The target is a lysozyme inhibitor LprI N-terminal domain-containing protein from Moraxella cuniculi.

Target sequence: MKIYHLITATATALLLLTTAPAQANQAKFKKIERELKQCSKDARGSYVYGSCVIGAVDDYRKLMNASKRSKLKQAERACAIKAAREESNFDYDHDTYGLESLSNAGRIGAAECQLKAARRIAKQR

Starting antibody Fv, with heavy and light chains each numbered sequentially: VH: QVQLVQSGAEVKKPGASVKVSCKASGYKFTWNYIHWVRQAPGQGLEWMGWIKPNDGKTNYAQKFQGRVTMTRDTSISTAYMELSRLRSDDTAVYYCARSAYFILGPEDYDLDYWGQGTLVTVSS VL: DIQMTQSPSSLSASVGDRVTITCRASQSINKYLNWYQQKPGKAPKLLIYAASNLDSGVPSRFSGSGSGTDFTLTISSLQPEDFATYYCQQGLGGIYTFGQGTKVEIK

Structure prediction before any mutation:
Amino acid sequence: MKIYHLITATATALLLLTTAPAQANQAKFKKIERELKQCSKDARGSYVYGSCVIGAVDDYRKLMNASKRSKLKQAERACAIKAAREESNFDYDHDTYGLESLSNAGRIGAAECQLKAARRIAKQR
Amino acid sequence: QVQLVQSGAEVKKPGASVKVSCKASGYKFTWNYIHWVRQAPGQGLEWMGWIKPNDGKTNYAQKFQGRVTMTRDTSISTAYMELSRLRSDDTAVYYCARSAYFILGPEDYDLDYWGQGTLVTVSS
Amino acid sequence: DIQMTQSPSSLSASVGDRVTITCRASQSINKYLNWYQQKPGKAPKLLIYAASNLDSGVPSRFSGSGSGTDFTLTISSLQPEDFATYYCQQGLGGIYTFGQGTKVEIK
């Protein structure tokens, strides 16, 4: 009886301890996604939708350590370059990707690319 | 629905300071900029600056640099604008307004929702 | 800072008139120009963003055009509710400036 109670209590405590950090992070990810869904539903036009997306990226960034933030910064630049190339906005003569000339669709595409990267990076081990 | 509700009218003497509040509802406060724009009686709109509620970063119009301070309290979704060393030509209606986050490159985000305005009268 | 100059400063018009308001930027702002309507005692209301896009619920009699430095707001057939002051605005580099306004008055 005494040993059985200790084993049961220890197993319960170990279960709680091993899952608490993962549960906390998952809850924060779910909160970001709920807020993004609501923001996107309420968005009036593509500029406001883009703000929802970038806001979510910012919230994911807050959950990252320095290494993950560095990875996200690299991904953000890569997303901007990709958007510029898809719109043929890259200026080979000046070695720029023409951010000033991106269409609203291109800016939204870059923001969505960044959100996909933020989700992936935030969840890394 | 998005709303921006401002604090009530104020009467100040020259040399004083004023702090106007702007309470946001109906949207994610930390995912949008708050701008402050004033309008003197019979005059046009004058942009004063913006605050990014997420991190508190600000950008002030050159005219107001050194006299204006913009802050926020994200726990109550409220932005503040404080203008110091008031002069009679600071008499105006002060508006808060919302814009989207800048996404990439130079951007020109509109001010899609505005507060009702706060009259600040500066008189001796 | 980029200066925005509106023309005219005021105009008088009748219901049904075609009204044209111009806005000039001191340097290129691409097409990133917004138009606002303000009625006495009220906050400004967004009409047009990015030179030519109508905000939600704005009547189709409003239109905008232009790019670079020269922009136009047109009201094709003025209605009684359109008597107001109109402002253009730009935000290049996160520094916002307004035109001085154009007051549209009833004749």

All structures and changes in binding described here are computed predictions, and none has been checked by measurement.

What happens when heavy Trp31 goes to Phe? The tryptophan lies against target Glu35, Leu36, Cys39, Cys52, Gly55, Ala56 and Asp59, hydrogen bonding to Asp59 and the Gly55 backbone. The modelled interface deteriorates, and the antibody can no longer be placed reliably. Phenylalanine's smaller ring cannot donate a hydrogen bond, which may explain the loss.

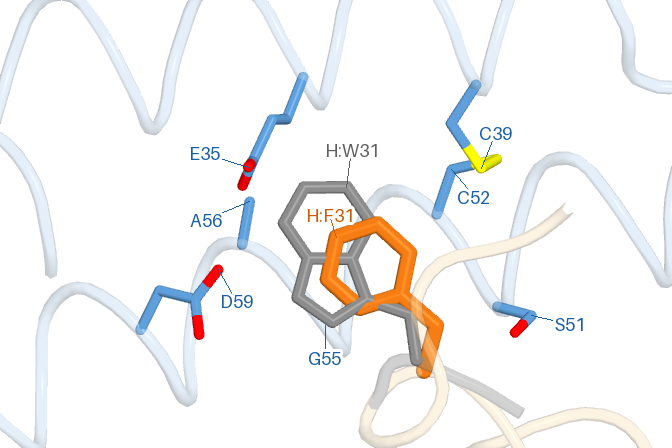
Heavy Trp31 to Phe near target Cys39, Gly55 and Asp59, with the old side chain gray, the new one orange and target residues blue. These views use one predicted model apiece and draw its polar contacts as dashes; the description keeps to bonds found in a majority of the models.

How do heavy Tyr101 to Leu and Phe102 to Lys fare together? The tyrosine touches target Ile54 and Gly55 and hydrogen bonds through its backbone to Ser51, while the phenylalanine only grazes Ile54. The modelled interface improves greatly, making this the running best. Heavy Leu101 keeps the Ser51 and Ile54 contacts, Lys102 stays peripheral, and Ala100 now meets target Tyr47. The loop may sit better with less bulk, but neither replacement can be credited alone.

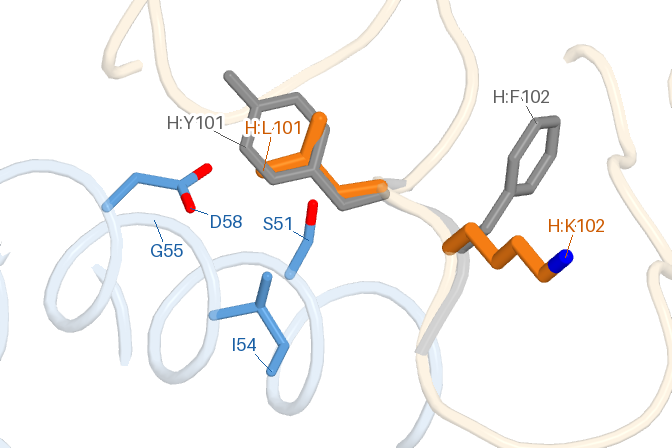
Heavy Tyr101 to Leu and Phe102 to Lys, with target Ser51, Ile54, Gly55 and Asp58.

What about heavy Ala100 to Phe, where the alanine rests against target Tyr47? Here the modelled interface deteriorates sharply. The ring meets target Val48 and Ser51 instead, and heavy Trp31 loses a backbone hydrogen bond to Ser51. A large side chain probably displaces its neighbours.

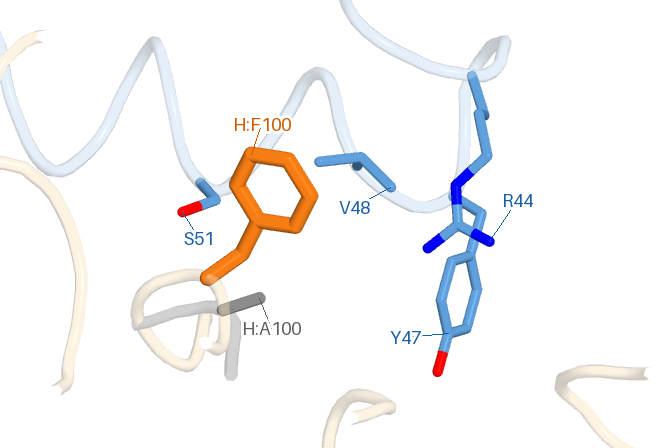
Heavy Ala100 to Phe, with target Arg44, Tyr47, Val48 and Ser51.

What follows from heavy Asp108 to Leu, given the aspartate's salt bridge with target Arg107? The modelled interface improves, and this design becomes the running best. The leucine makes no lasting target contact, though light Tyr32 gains a hydrogen bond to the backbone of target Glu100. The contacts do not readily explain the gain.

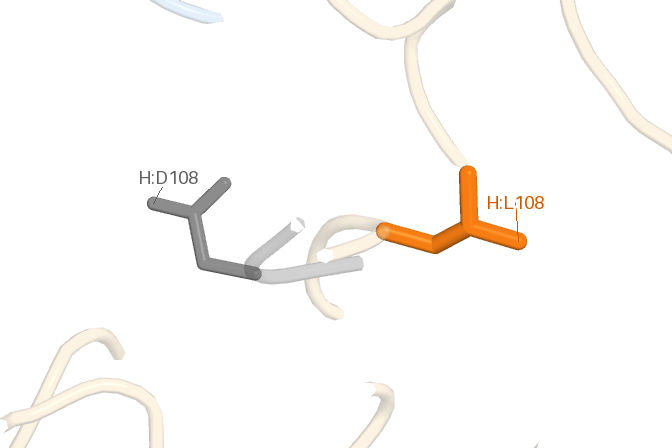
Heavy Asp108 to Leu, with the old binder laid onto the new pose and no target residue close enough to draw.

How does heavy Trp31 to Asn work alongside heavy Lys102 to Val? The tryptophan spans the target patch from Glu35 to Asp59, while the lysine just brushes Ile54. A steep deterioration of the modelled interface follows, leaving no trustworthy pose. Losing the broad ring is the likelier cause, although the two effects cannot be separated.

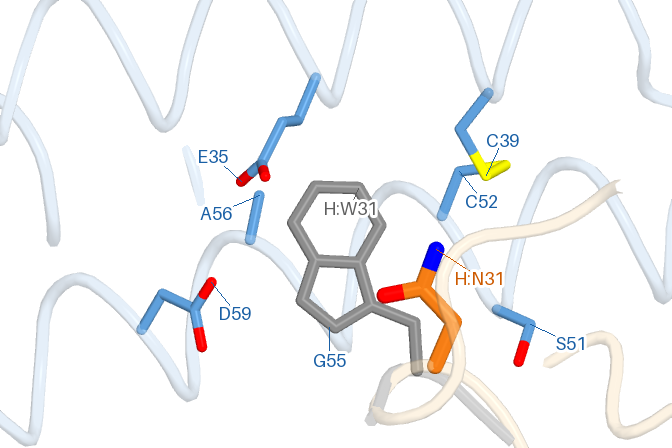
Heavy Trp31 to Asn, laid onto the earlier design's pose near target Cys39, Gly55 and Asp59.

What comes of heavy Lys52 to Arg with heavy Leu104 to Lys? Lys52 forms a salt bridge with target Asp58, and Leu104 touches target Ala80 and makes a backbone hydrogen bond to Arg107. The modelled interface deteriorates severely, and the antibody's placement becomes uncertain. Arginine keeps the charge at 52, so a new charge in leucine's nonpolar setting is the stronger suspect, though either could be responsible.

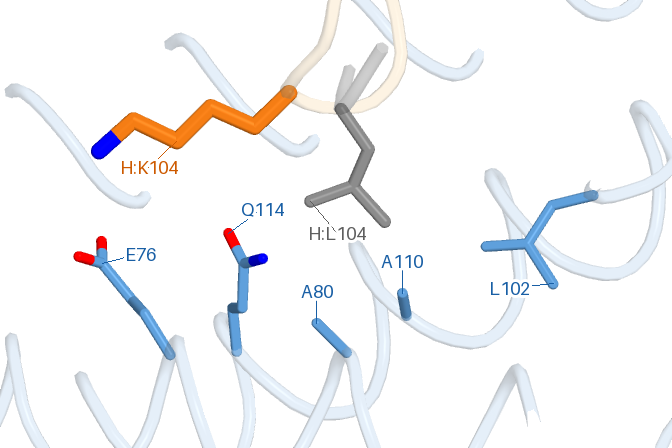
Heavy Leu104 to Lys, laid onto the earlier design's pose near target Glu76, Ala80, Leu102 and Ala110.

What does heavy Asn32 to Phe do, at a position that scarcely reaches target Ser51? It improves the modelled interface and is carried into the running best. The ring settles against target Cys39, Val48 and Ser51, probably covering a largely nonpolar patch that asparagine leaves unused.

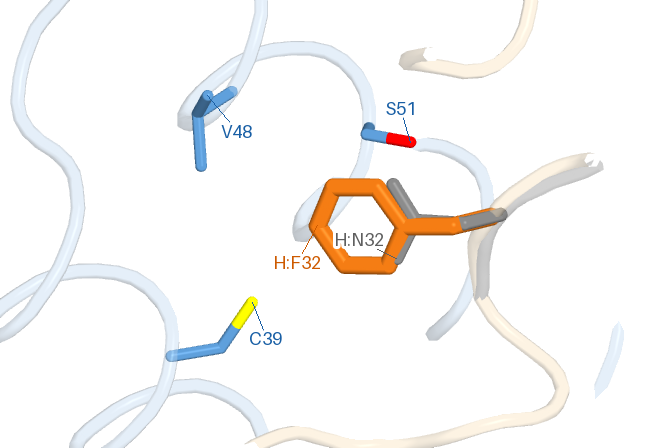
Heavy Asn32 to Phe, with target Cys39, Val48 and Ser51.

Do heavy Asn54 to Ser and heavy Ile103 to Phe make a difference? The asparagine hydrogen bonds to target Asp59 and, through backbone, to Lys62. The isoleucine touches target Gly50, Ile54, Arg107 and Ala111. The modelled interface holds about level, so neither is kept. Serine loses the Asp59 bond, while phenylalanine trades target Gly50 for Ala110 and Gln114. The effects may be small or may cancel.

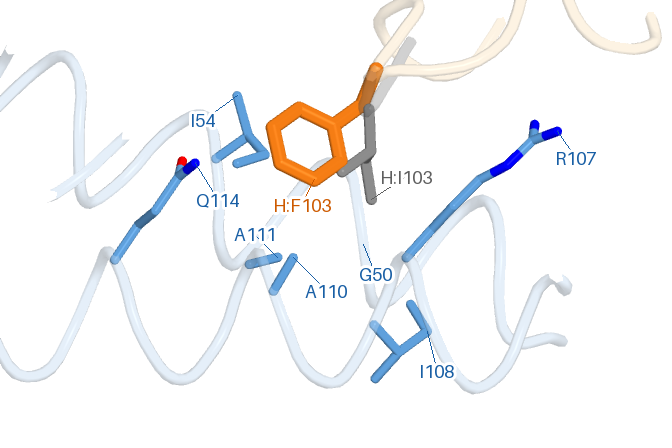
Heavy Ile103 to Phe, with target Gly50, Ile54, Arg107, Ala110, Ala111 and Gln114.

And light Asp55 to Glu, where the aspartate now has no stable target partner? The modelled interface is essentially unchanged, and the aspartate stays. The longer glutamate reaches target Arg44 to form a salt bridge, but competition from water may leave such a pair worth little.

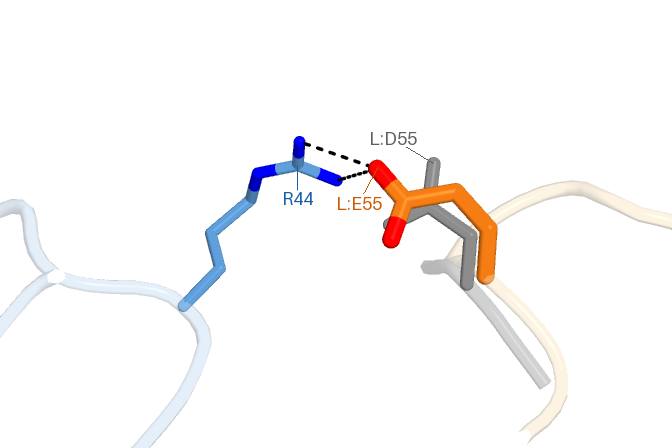
Light Asp55 to Glu, with target Arg44.

How does heavy Phe32 to Tyr affect a ring lying against target Cys39, Val48 and Ser51? With this replacement the modelled interface deteriorates. Only the Ser51 contact survives, suggesting that the added hydroxyl pushes the ring off the nonpolar patch.

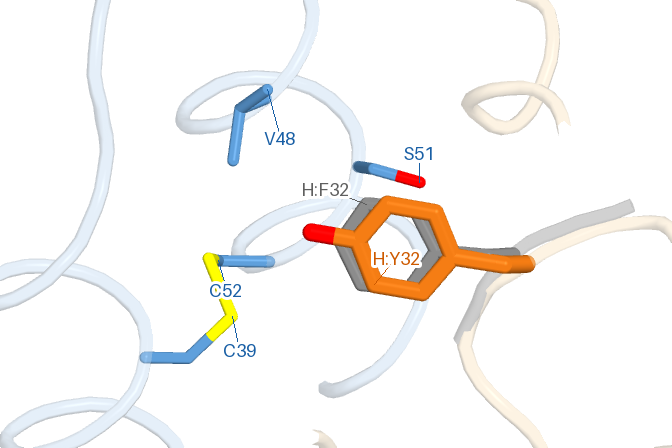
Heavy Phe32 to Tyr, with target Cys39, Val48, Ser51 and Cys52.

What if heavy Lys28 to Leu is paired with light Tyr49 to Phe? The lysine forms a salt bridge with target Glu35, while sitting near the like-charged Lys31, and the framework tyrosine leans on target Tyr47. The modelled interface deteriorates heavily, and no dependable pose emerges. The salt bridge may matter more than the nearby repulsion, but the missing hydroxyl could also contribute.

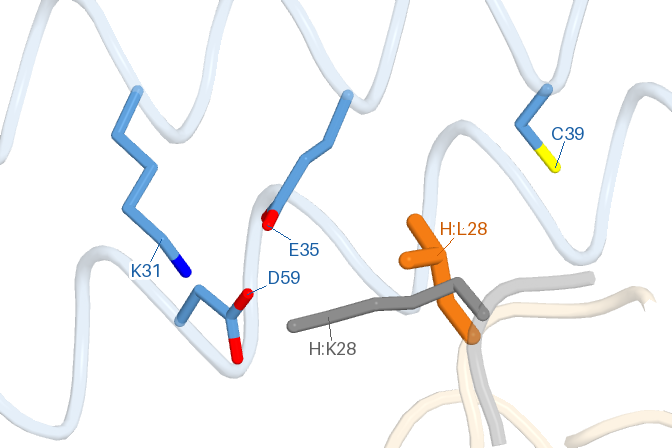
Heavy Lys28 to Leu, with target Lys31, Glu35, Cys39 and Asp59.

Where does heavy Leu101 to Val lead? The leucine touches target Ile54 and hydrogen bonds through its backbone to Ser51. Little changes in the modelled interface, so leucine remains. Valine keeps both interactions and also rests on Ser51, so either aliphatic side chain seems adequate.

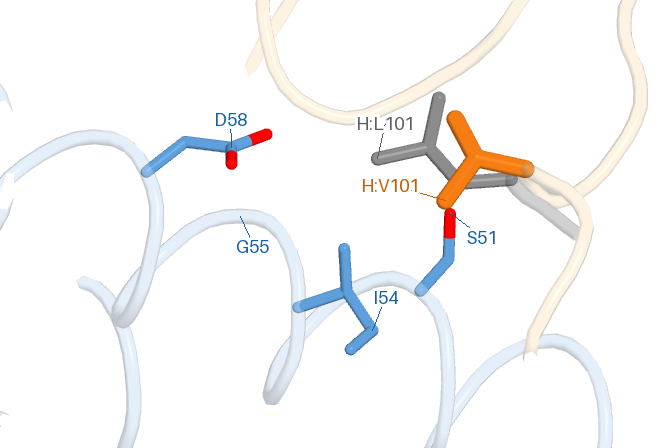
Heavy Leu101 to Val, with target Ser51, Ile54, Gly55 and Asp58.

What results from heavy Trp31 to Tyr with heavy Phe32 to Asn? The existing rings cover neighbouring target patches, around Gly55 and Val48 respectively. The modelled interface deteriorates markedly. Heavy Tyr31 keeps the hydrogen bonds to target Ser51 and Asp59 but loses Glu35, Leu36 and Ala56, while Asn32 hardly reaches Ser51. Undoing the earlier gain at 32 probably accounts for some of the drop.

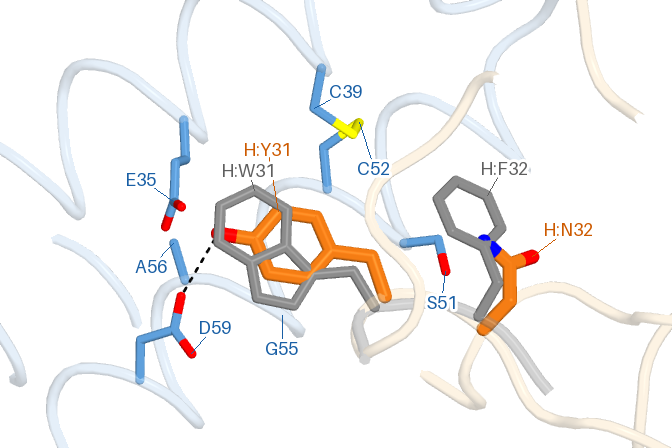
Heavy Trp31 to Tyr and Phe32 to Asn, with target Cys39, Ser51, Gly55 and Asp59.

What does heavy Trp31 to Tyr do alone, in the patch around target Cys39, Gly55 and Asp59? The modelled interface stays much the same, and the running best keeps tryptophan. Tyrosine covers less surface but still hydrogen bonds to Asp59, which phenylalanine's side chain cannot do. The previous design's loss therefore points to position 32, or to the combination.

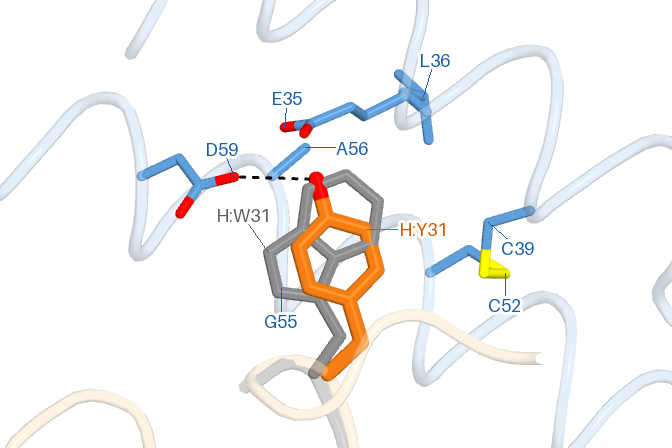
Heavy Trp31 to Tyr, with target Glu35, Leu36, Cys39, Gly55 and Asp59.

The best design overall carries four heavy chain replacements: Asn32 to Phe, Tyr101 to Leu, Phe102 to Lys and Asp108 to Leu. Its modelled interface is confidently placed and greatly improved over the start.

Final sequence: VH: QVQLVQSGAEVKKPGASVKVSCKASGYKFTWFYIHWVRQAPGQGLEWMGWIKPNDGKTNYAQKFQGRVTMTRDTSISTAYMELSRLRSDDTAVYYCARSALKILGPELYDLDYWGQGTLVTVSS VL: DIQMTQSPSSLSASVGDRVTITCRASQSINKYLNWYQQKPGKAPKLLIYAASNLDSGVPSRFSGSGSGTDFTLTISSLQPEDFATYYCQQGLGGIYTFGQGTKVEIK

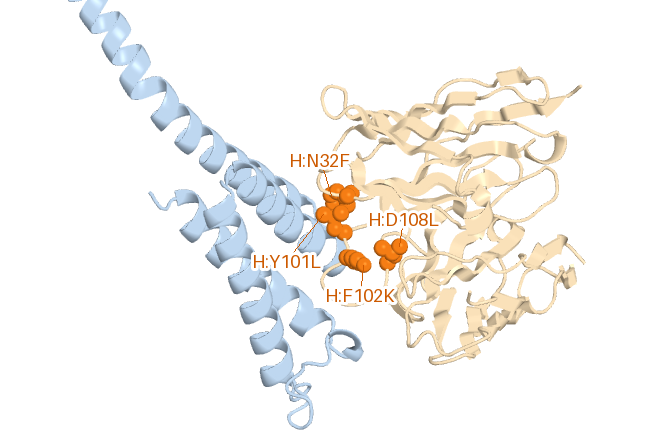
The final complex, with the target pale blue, the binder pale orange and changed side chains as orange spheres.

For this mostly helical site, the predictions favor two adjacent aromatic rings. Heavy 31 wants Trp or Tyr, able to cover target Cys39, Cys52 and Gly55 while hydrogen bonding to Asp59. Heavy 32 wants Phe against target Cys39 and Val48. They also favor a small residue at heavy 100 beside target Tyr47, and Leu or Val at heavy 101 against target Ile54.

On weaker evidence from paired replacements, they favor keeping heavy 103 and 104 nonpolar, heavy Lys28 and Lys52 opposite target Glu35 and Asp58, and light Tyr49 against target Tyr47. They argue against Phe at heavy 31, polar groups at heavy 32 and bulk at heavy 100. A salt bridge alone is no guarantee of better predicted binding: adding one at light 55 makes little difference, and heavy 108 does better as leucine without one.